# A nanobody against thioredoxin-dependent peroxiredoxin

The target is thioredoxin-dependent peroxiredoxin from Paenibacillaceae, possibly one domain of it.

Target sequence: MARTKAKAKVGKPAPDFELPGSNGENVRLSDFRGRNVVLYFYPKDLTATCTQQSCDFRDANAEMLALNTVIIGISIDPVKTHLRFIEKHELPFLLLADTEHAVCELYGVWQLKKLYGREYMGIVRSTFLIDEGGKLVREWRKVLIKGHTEKVLEAVKELREGKKKAAVKKKPAARKKPAAKKKPSEG

Starting nanobody, numbered like the target by simple position along the chain: QVQLVESGGGLVQPGGSLRLSCVDSRSRVIISTNNWYRQAPGKERELVAALSFKGETNYADSVKGRFTISRDNAKNTVYLQMRDLKPEDTAVYYCNLRFAFSRSYEPWGQGTQVTVSS

Computed backbone of the complex, before any changes:
Amino acid sequence: MARTKAKAKVGKPAPDFELPGSNGENVRLSDFRGRNVVLYFYPKDLTATCTQQSCDFRDANAEMLALNTVIIGISIDPVKTHLRFIEKHELPFLLLADTEHAVCELYGVWQLKKLYGREYMGIVRSTFLIDEGGKLVREWRKVLIKGHTEKVLEAVKELREGKKKAAVKKKPAARKKPAAKKKPSEG
Amino acid sequence: QVQLVESGGGLVQPGGSLRLSCVDSRSRVIISTNNWYRQAPGKERELVAALSFKGETNYADSVKGRFTISRDNAKNTVYLQMRDLKPEDTAVYYCNLRFAFSRSYEPWGQGTQVTVSS
Repeated sequence: MARTKAKAKVGKPAPDFELPGSNGENVRLSDFRGRNVVLYFYPKDLTATCTQQSCDFRDANAEMLALNTVIIGISIDPVKTHLRFIEKHELPFLLLADTEHAVCELYGVWQLKKLYGREYMGIVRSTFLIDEGGKLVREWRKVLIKGHTEKVLEAVKELREGKKKAAVKKKPAARKKPAAKKKPSEG
Repeated sequence: QVQLVESGGGLVQPGGSLRLSCVDSRSRVIISTNNWYRQAPGKERELVAALSFKGETNYADSVKGRFTISRDNAKNTVYLQMRDLKPEDTAVYYCNLRFAFSRSYEPWGQGTQVTVSS
């Protein structure tokens, strides 16, 4: 059976979705318009590599928030398991439950894997950076976690600097008002 | 132990304004429903204002149009701007975060006293 083709493409709107979240609510990606989103897919709660990756993101969370950026994790584990993972490691961000792997398929991270000669479907560790307007601007697929959080943080900083330069360069030539539209709710 | 700190209360004349702050040292404001409650002497604690993680607000009828809840995600702080204060607003004000399913509510803090008297 052919694998569903991923709709997530750098330079295009990140595909929207709705999943149950560790906050007890259904969460849509579009709920975070106005903020950058670091969206990371990881194979399984409470395993060694996934724990280290999530703790690395935890330790960077305050700096991400200061850069108008939220971290959101996705696995196929149910919310109940996410809550145990969060509590055990004091994770300060949302984990979403993709128990039917539909969002994993949407992002092209649900793939055939081989382990000890066996084939099975699973999550390929991947991270996506989505800008304030919901555009997918960067992706990392088949992630090795050493140094990864630092690379993601650097990309968030670059995105923010690029936005500042674009806003300055986008001075209107023929606008009826001289001031750019101000967004008072921007943090 | 207690991760929420309320501040900004005080003594004010009727018609005055105060801005209350609630700081969460664990950086959970952005992913929580943020609530303000108040408790007047001899009364039960009542919800005053709520701000969902999606940005939707709800207010008790007695404060609509006078109170505004907001947040500053970078400072991990929730605010309650109170205007046109009345003697019946006198109470200890508490903030509360609904965060995770297994920890739906954080323990109550000390609160901040608001006293409105002529």

Every structure and every change in binding described here is the output of a computational model; none of it has been measured.

## Candidate 1: I30A

For binding to the target, I30A is predicted to be strongly beneficial compared with the starting nanobody, the first incumbent. Position 30 lies in CDR1. The starting design has no modelled pose worth trusting, so I30 has no reliable contacts to compare. With alanine, a usable pose appears, and the backbone of A30 hydrogen-bonds to the target's R35. That bond does not come from the side chain, so the contacts alone do not explain the size of the predicted gain. Perhaps the smaller side chain lets this part of the loop sit closer. I30A is carried forward.

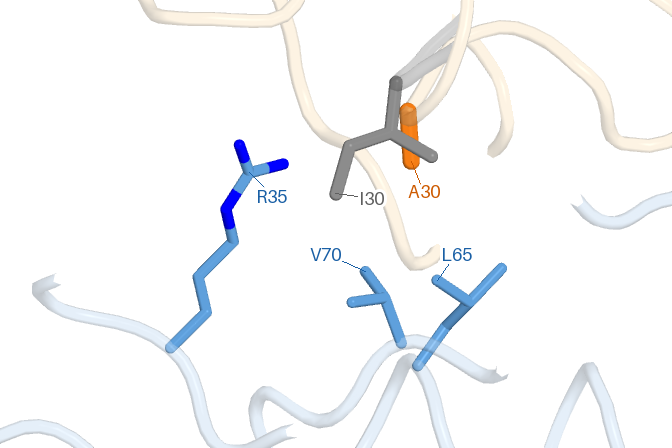
I30A in the binder's CDR1, with the old side chain in gray, the new one in orange and target residues R35, L65 and V70 in blue. Throughout, dashed lines are the polar contacts of just the one model drawn; the description keeps to bonds found in a majority of the models.

## Candidate 2: I31F + K54I

With I31F + K54I, the binder is predicted to hold the target far less tightly than the incumbent does. In the incumbent, I31 in CDR1 packs against the target's F93 and L94, while its backbone hydrogen-bonds to N23. K54 in CDR2 lies against D31 and forms a salt bridge with it. With both edits in place, the model no longer settles on a reliable pose, so neither new side chain can be assigned contacts. Isoleucine at 54 has no charge to offer D31, which may contribute, but the pair does not show how much each edit costs. The incumbent stays.

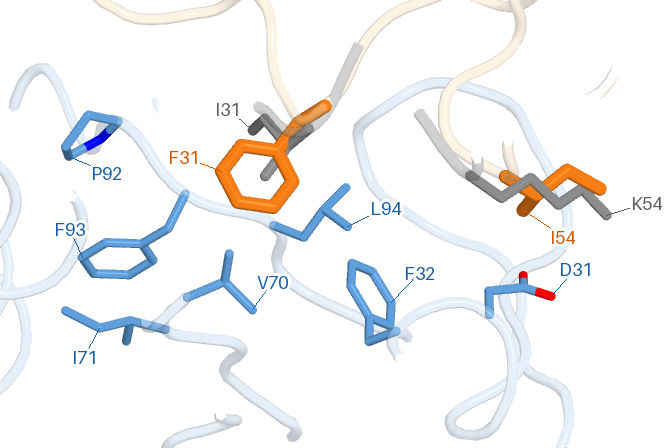
I31F and K54I, shown with target residues D31, F32, V70, I71, P92, F93 and L94.

## Candidate 3: K54H

For this binder, K54H is predicted to hinder binding severely. This edit tests position 54 alone. The incumbent's lysine packs on the target's D31 and pairs with its negative charge; with histidine, no dependable pose remains. A likely reason is that histidine is mostly uncharged at neutral pH, making it a weaker partner for an aspartate than lysine is. The incumbent keeps K54.

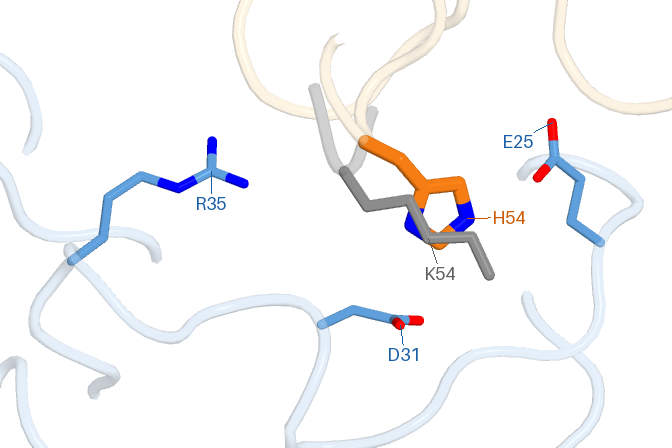
K54H in the binder's CDR2, shown with target residues E25, D31 and R35.

## Candidate 4: R103W

For binding to the target, R103W is predicted to be neutral. R103 is in CDR3, but it makes no lasting contact with the target, and neither does the tryptophan that replaces it. Swapping a charged side chain for a large aromatic one probably matters little where neither meets the target. The incumbent is unchanged.

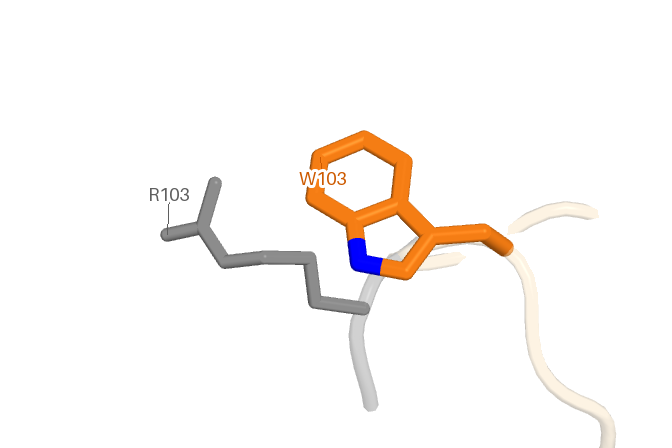
R103W in the binder's CDR3, with the old binder laid onto the new pose; no target residue is close enough to be drawn.

## Candidate 5: F99L

With F99L, the binder is predicted to bind the target about as tightly as the incumbent. F99, in CDR3, has only a glancing contact with the target's S22 and N23, and L99 has no steady contact at all. The neighboring R98 also loses its salt bridge with the target's E25. Since the prediction hardly moves, neither interaction seems essential in this pose. The edit is not carried forward, so F99 remains.

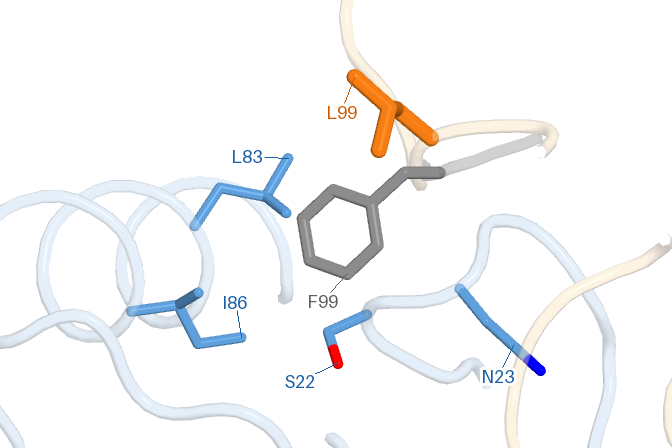
F99L in the binder's CDR3, shown with target residues S22, N23, L83 and I86.

## Candidate 6: K54D + R98N

For this binder, K54D + R98N is predicted to hinder binding severely. Before the edits, K54 pairs with the target's D31, and R98 in CDR3 forms a salt bridge with E25. Afterward, the model gives no pose firm enough to read contacts from. K54D would set a negative charge against D31, where repulsion is a plausible problem. R98N removes the charge that E25 was pairing with, although the previous candidate lost that same salt bridge at no clear predicted cost. The two effects are not separated here. The incumbent stays.

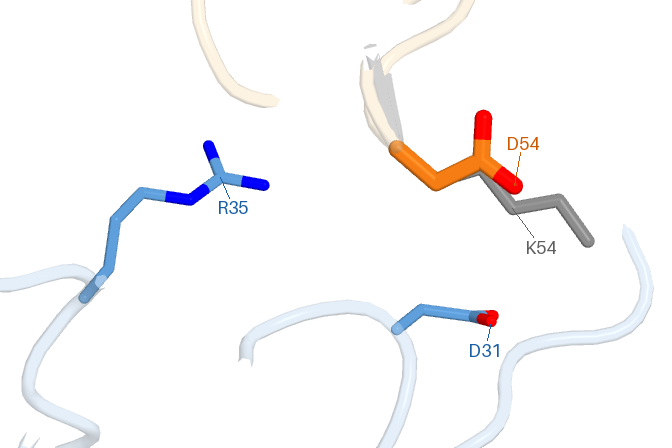
K54D in the binder's CDR2, with the variant laid onto the earlier design's pose and target residues D31 and R35 shown.

## Candidate 7: A30G + I31L

For binding to the target, A30G + I31L is predicted to be detrimental, though a usable pose survives. L31 still packs on the target's F93 and L94, but the backbone bond from position 31 to N23 is gone. G30 only grazes R35, where A30's backbone had hydrogen-bonded. Elsewhere, F53 loses a backbone bond to R35, and R98 loses its salt bridge with E25. In partial exchange, K54 gains a hydrogen bond to the backbone of N26, and the binder's R71 no longer sits near the like-charged R35. Glycine's extra flexibility may loosen the loop, but the paired edits leave this unproven. A30 and I31 are retained.

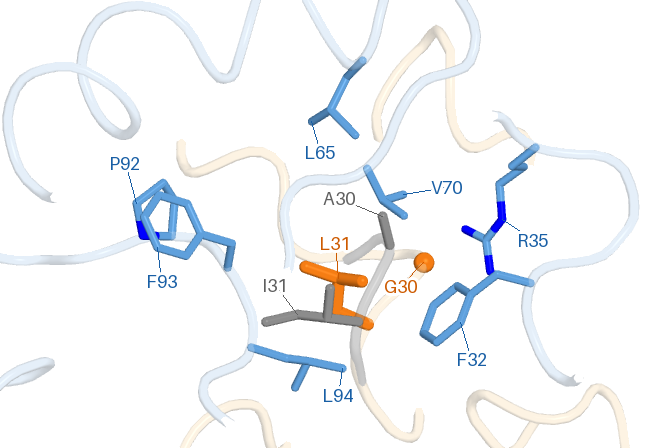
A30G and I31L in the binder's CDR1, shown with target residues F32, R35, L65, V70, P92, F93 and L94.

## Candidate 8: R28E

With R28E, the binder is predicted to bind the target far less tightly. R28, in CDR1, packs on the target's P92, and its side chain hydrogen-bonds to the backbone of L91. Once it is glutamate, the modelled pose can no longer be trusted. The edit reverses the charge at this position, and the target has an acidic residue, E90, right beside L91, so repulsion is a reasonable suspicion. The incumbent keeps R28.

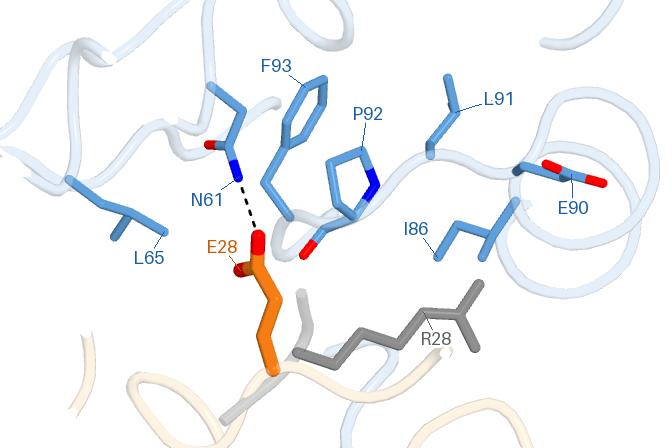
R28E in the binder's CDR1, shown with target residues N61, L65, I86, E90, L91, P92 and F93.

## Candidate 9: F53W + Y105L

For this binder, F53W + Y105L is predicted to help binding greatly. F53, in CDR2, already packs on the target's E25, V27, D31 and F32. W53 keeps that packing and adds a hydrogen bond to E25, something phenylalanine's side chain cannot do, though the backbone bond from position 53 to R35 is lost. In CDR3, Y105 has no steady contact, whereas L105 packs on E87.

The rest of the interface shifts too. The backbone of S27 now bonds to N61, and F99 packs on P92 and F93. Against that, I31 loses its backbone bond to N23, and K54 loses its packing on D31. R71 also moves out of range of the like-charged R35. The credit cannot be divided between the two edits. Both are carried forward in a new incumbent.

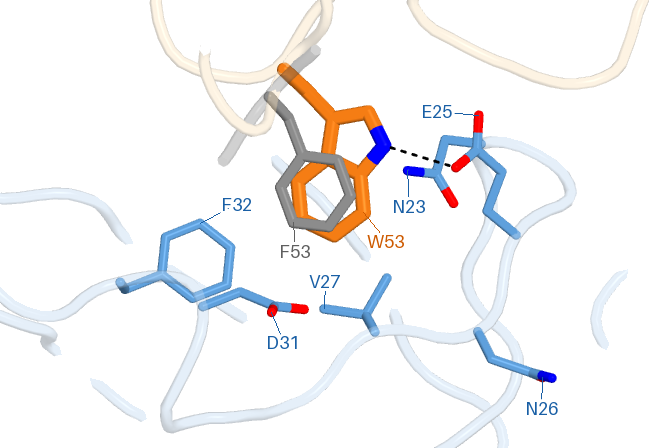
F53W in the binder's CDR2, shown with target residues N23, E25, N26, V27, D31 and F32.

## Candidate 10: E106N

For binding to the target, E106N is predicted to be beneficial, by a clear but not dramatic margin. Neither E106 nor N106, in CDR3, has a steady contact with the target. Around them, K54 packs on D31 again, while I31 loses its packing on F93 and S104 loses a hydrogen bond to E87. This mixed exchange does not explain the improvement. Removing a negative charge near the acidic E87 might help, but no direct contact shows it. E106N joins the incumbent.

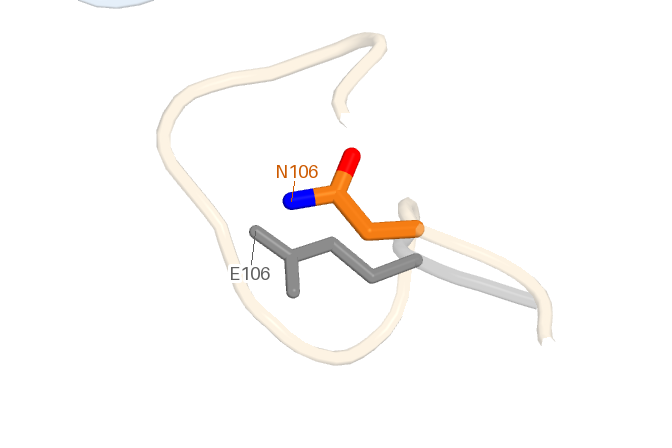
E106N in the binder's CDR3; no target residue is close enough to be drawn.

## Candidate 11: I31V + W53Y

With I31V + W53Y, the binder is predicted to bind the target just as tightly as the incumbent. V31 keeps I31's packing on the target's V70 and L94. Y53 still packs on V27, D31 and F32. It gives up W53's contacts with E25 but hydrogen-bonds to D31, and its backbone bonds to R35. Tyrosine is also aromatic and able to hydrogen-bond, which may be why it serves here. The incumbent stays, with I31 and W53.

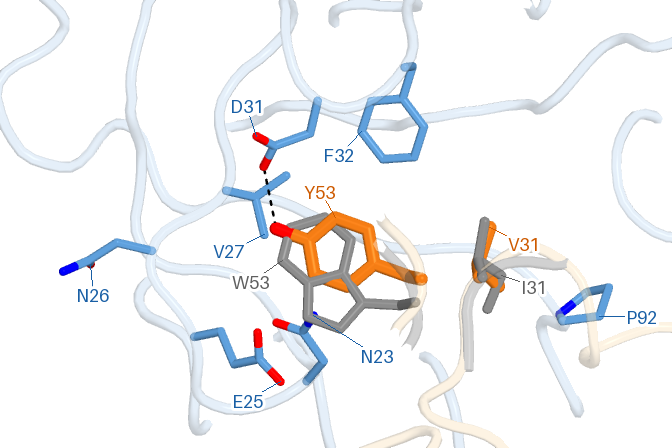
I31V and W53Y, shown with target residues N23, E25, N26, V27, D31, F32 and P92.

## Candidate 12: W53N

For this binder, W53N is predicted to hinder binding severely. The incumbent's W53 packs on the target's E25, V27, D31 and F32 and hydrogen-bonds to E25. With asparagine there, no reliable pose is left. Asparagine is polar but small and not aromatic, so it probably cannot replace the broad packing surface. W53 stays.

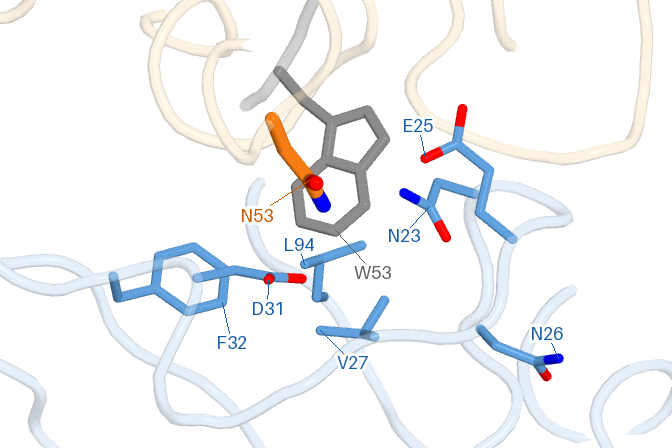
W53N in the binder's CDR2, shown with target residues N23, E25, N26, V27, D31, F32 and L94.

## Candidate 13: G55D

For binding to the target, G55D is predicted to be neutral. Position 55 is in CDR2, two residues along from W53, yet neither glycine nor aspartate makes a steady contact with the target. The added charge apparently has no close partner, favorable or otherwise. The incumbent keeps G55.

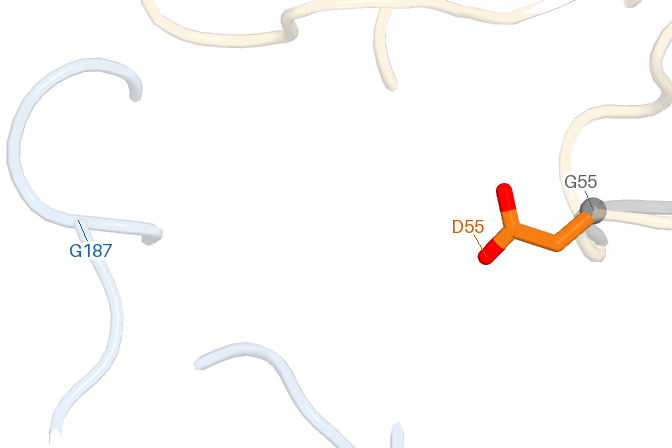
G55D in the binder's CDR2, shown with target residue G187.

## Candidate 14: S27T

With S27T, the binder is predicted to bind the target about as tightly as before. The backbone of S27, in CDR1, hydrogen-bonds to the target's N61, and T27 preserves that bond. The threonine side chain adds its own hydrogen bond to N61 and packs on A62, while I31 regains packing on F93. These additions bring no clear predicted gain, and the contacts do not say why. S27 remains.

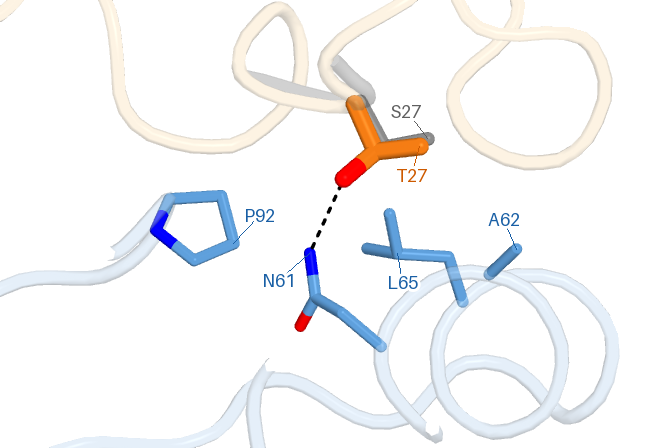
S27T in the binder's CDR1, shown with target residues N61, A62, L65 and P92.

## Candidate 15: R28F + L105I

For this binder, R28F + L105I is predicted to hinder binding severely. F28 packs on the target's L91 and P92, slightly more than R28, which packs on P92 alone. I105, however, loses L105's packing on E87. The backbone bond from S27 to N61 also disappears, as does I31's packing on V70 and F99's on P92; I31 gains only F93. Losing the positive charge at 28 may matter as well, but the pair does not isolate it. The incumbent keeps R28 and L105.

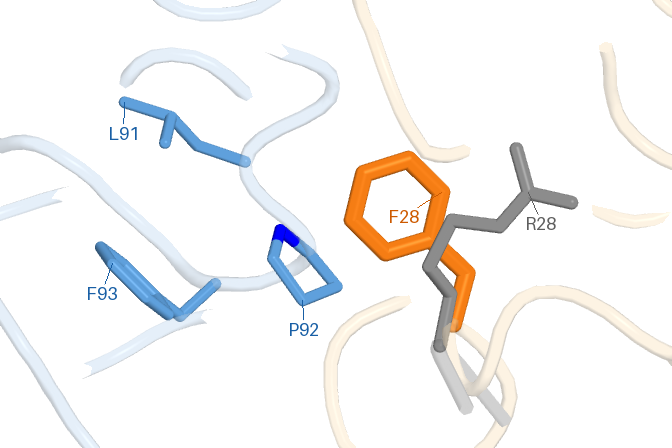
R28F in the binder's CDR1, shown with target residues L91, P92 and F93.

## Candidate 16: S27N + W53D

For binding to the target, S27N + W53D is predicted to be strongly detrimental. The incumbent has S27's backbone bonded to N61 and W53 spread over E25, V27, D31 and F32. With the edits, no trustworthy pose remains. Aspartate removes the aromatic surface and brings a negative charge toward E25 and D31, a likely mismatch, though the contribution of S27N is unknown. The incumbent stands.

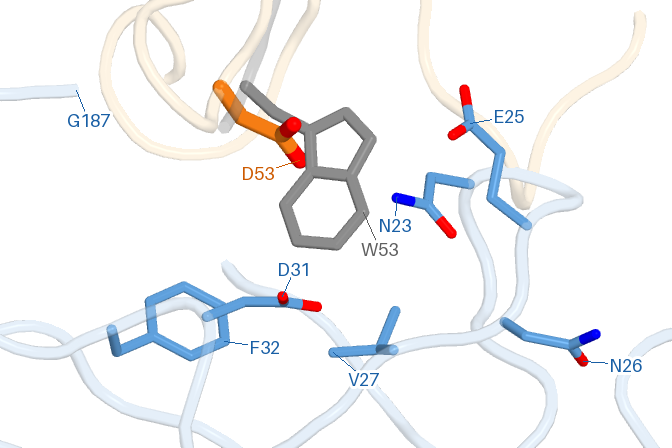
W53D in the binder's CDR2, with the variant laid onto the earlier design's pose and target residues N23, E25, N26, V27, D31, F32 and G187 shown.

## The final design

The overall best is the incumbent carrying I30A, F53W, Y105L and E106N. It is predicted to bind far more tightly than the starting nanobody, in a pose the model holds with confidence.

Final nanobody: QVQLVESGGGLVQPGGSLRLSCVDSRSRVAISTNNWYRQAPGKERELVAALSWKGETNYADSVKGRFTISRDNAKNTVYLQMRDLKPEDTAVYYCNLRFAFSRSLNPWGQGTQVTVSS

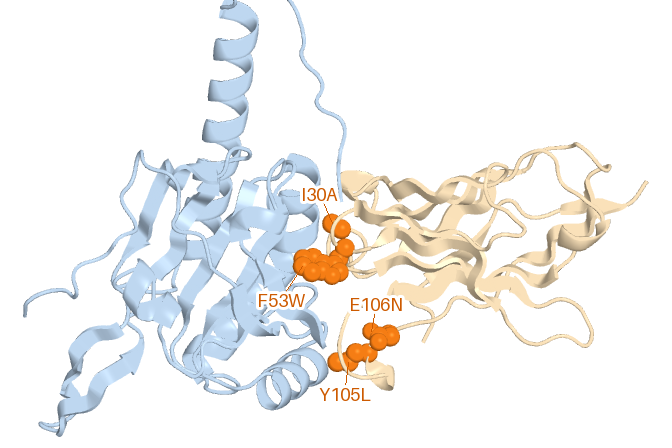
The whole final complex, with the target in pale blue, the binder in pale orange and the side chains that differ from the start as orange spheres.

## What this target wants from a binder

The predictions favor a broad aromatic side chain at binder position 53, resting on the target's V27, D31 and F32. Tryptophan is the incumbent's choice, and tyrosine appears workable alongside I31V. Asparagine alone fails in the model, and aspartate fails in a pair.

Position 54 favors lysine beside D31. Histidine alone is predicted to be costly, and the isoleucine and aspartate pairs fare no better. Position 28 favors arginine near L91 and P92: glutamate is strongly disfavored, while the evidence against phenylalanine is tied to L105I.

At position 30, alanine is favored over isoleucine; glycine is doubtful, having been tried only with I31L. Position 31 suits an aliphatic side chain facing V70 and L94, with valine apparently acceptable. Leucine at 105 packs on E87, but its own value was never isolated. At 27, the backbone bond to N61 survives a change to threonine.

The final pose also places R26 in a salt bridge with E90, F99 on I86, P92 and F93, F101 against G24 with a backbone bond to S22, and S102 on L83. Of these, only F99 was varied, in an earlier pose where leucine made little difference, so their importance remains open.

Above all, the predictions favor avoiding negative charge at 28 and 54, and probably at 53, where the target presents acidic residues nearby. Positions 55 and 103 look tolerant, but offer little to gain from the edits tried.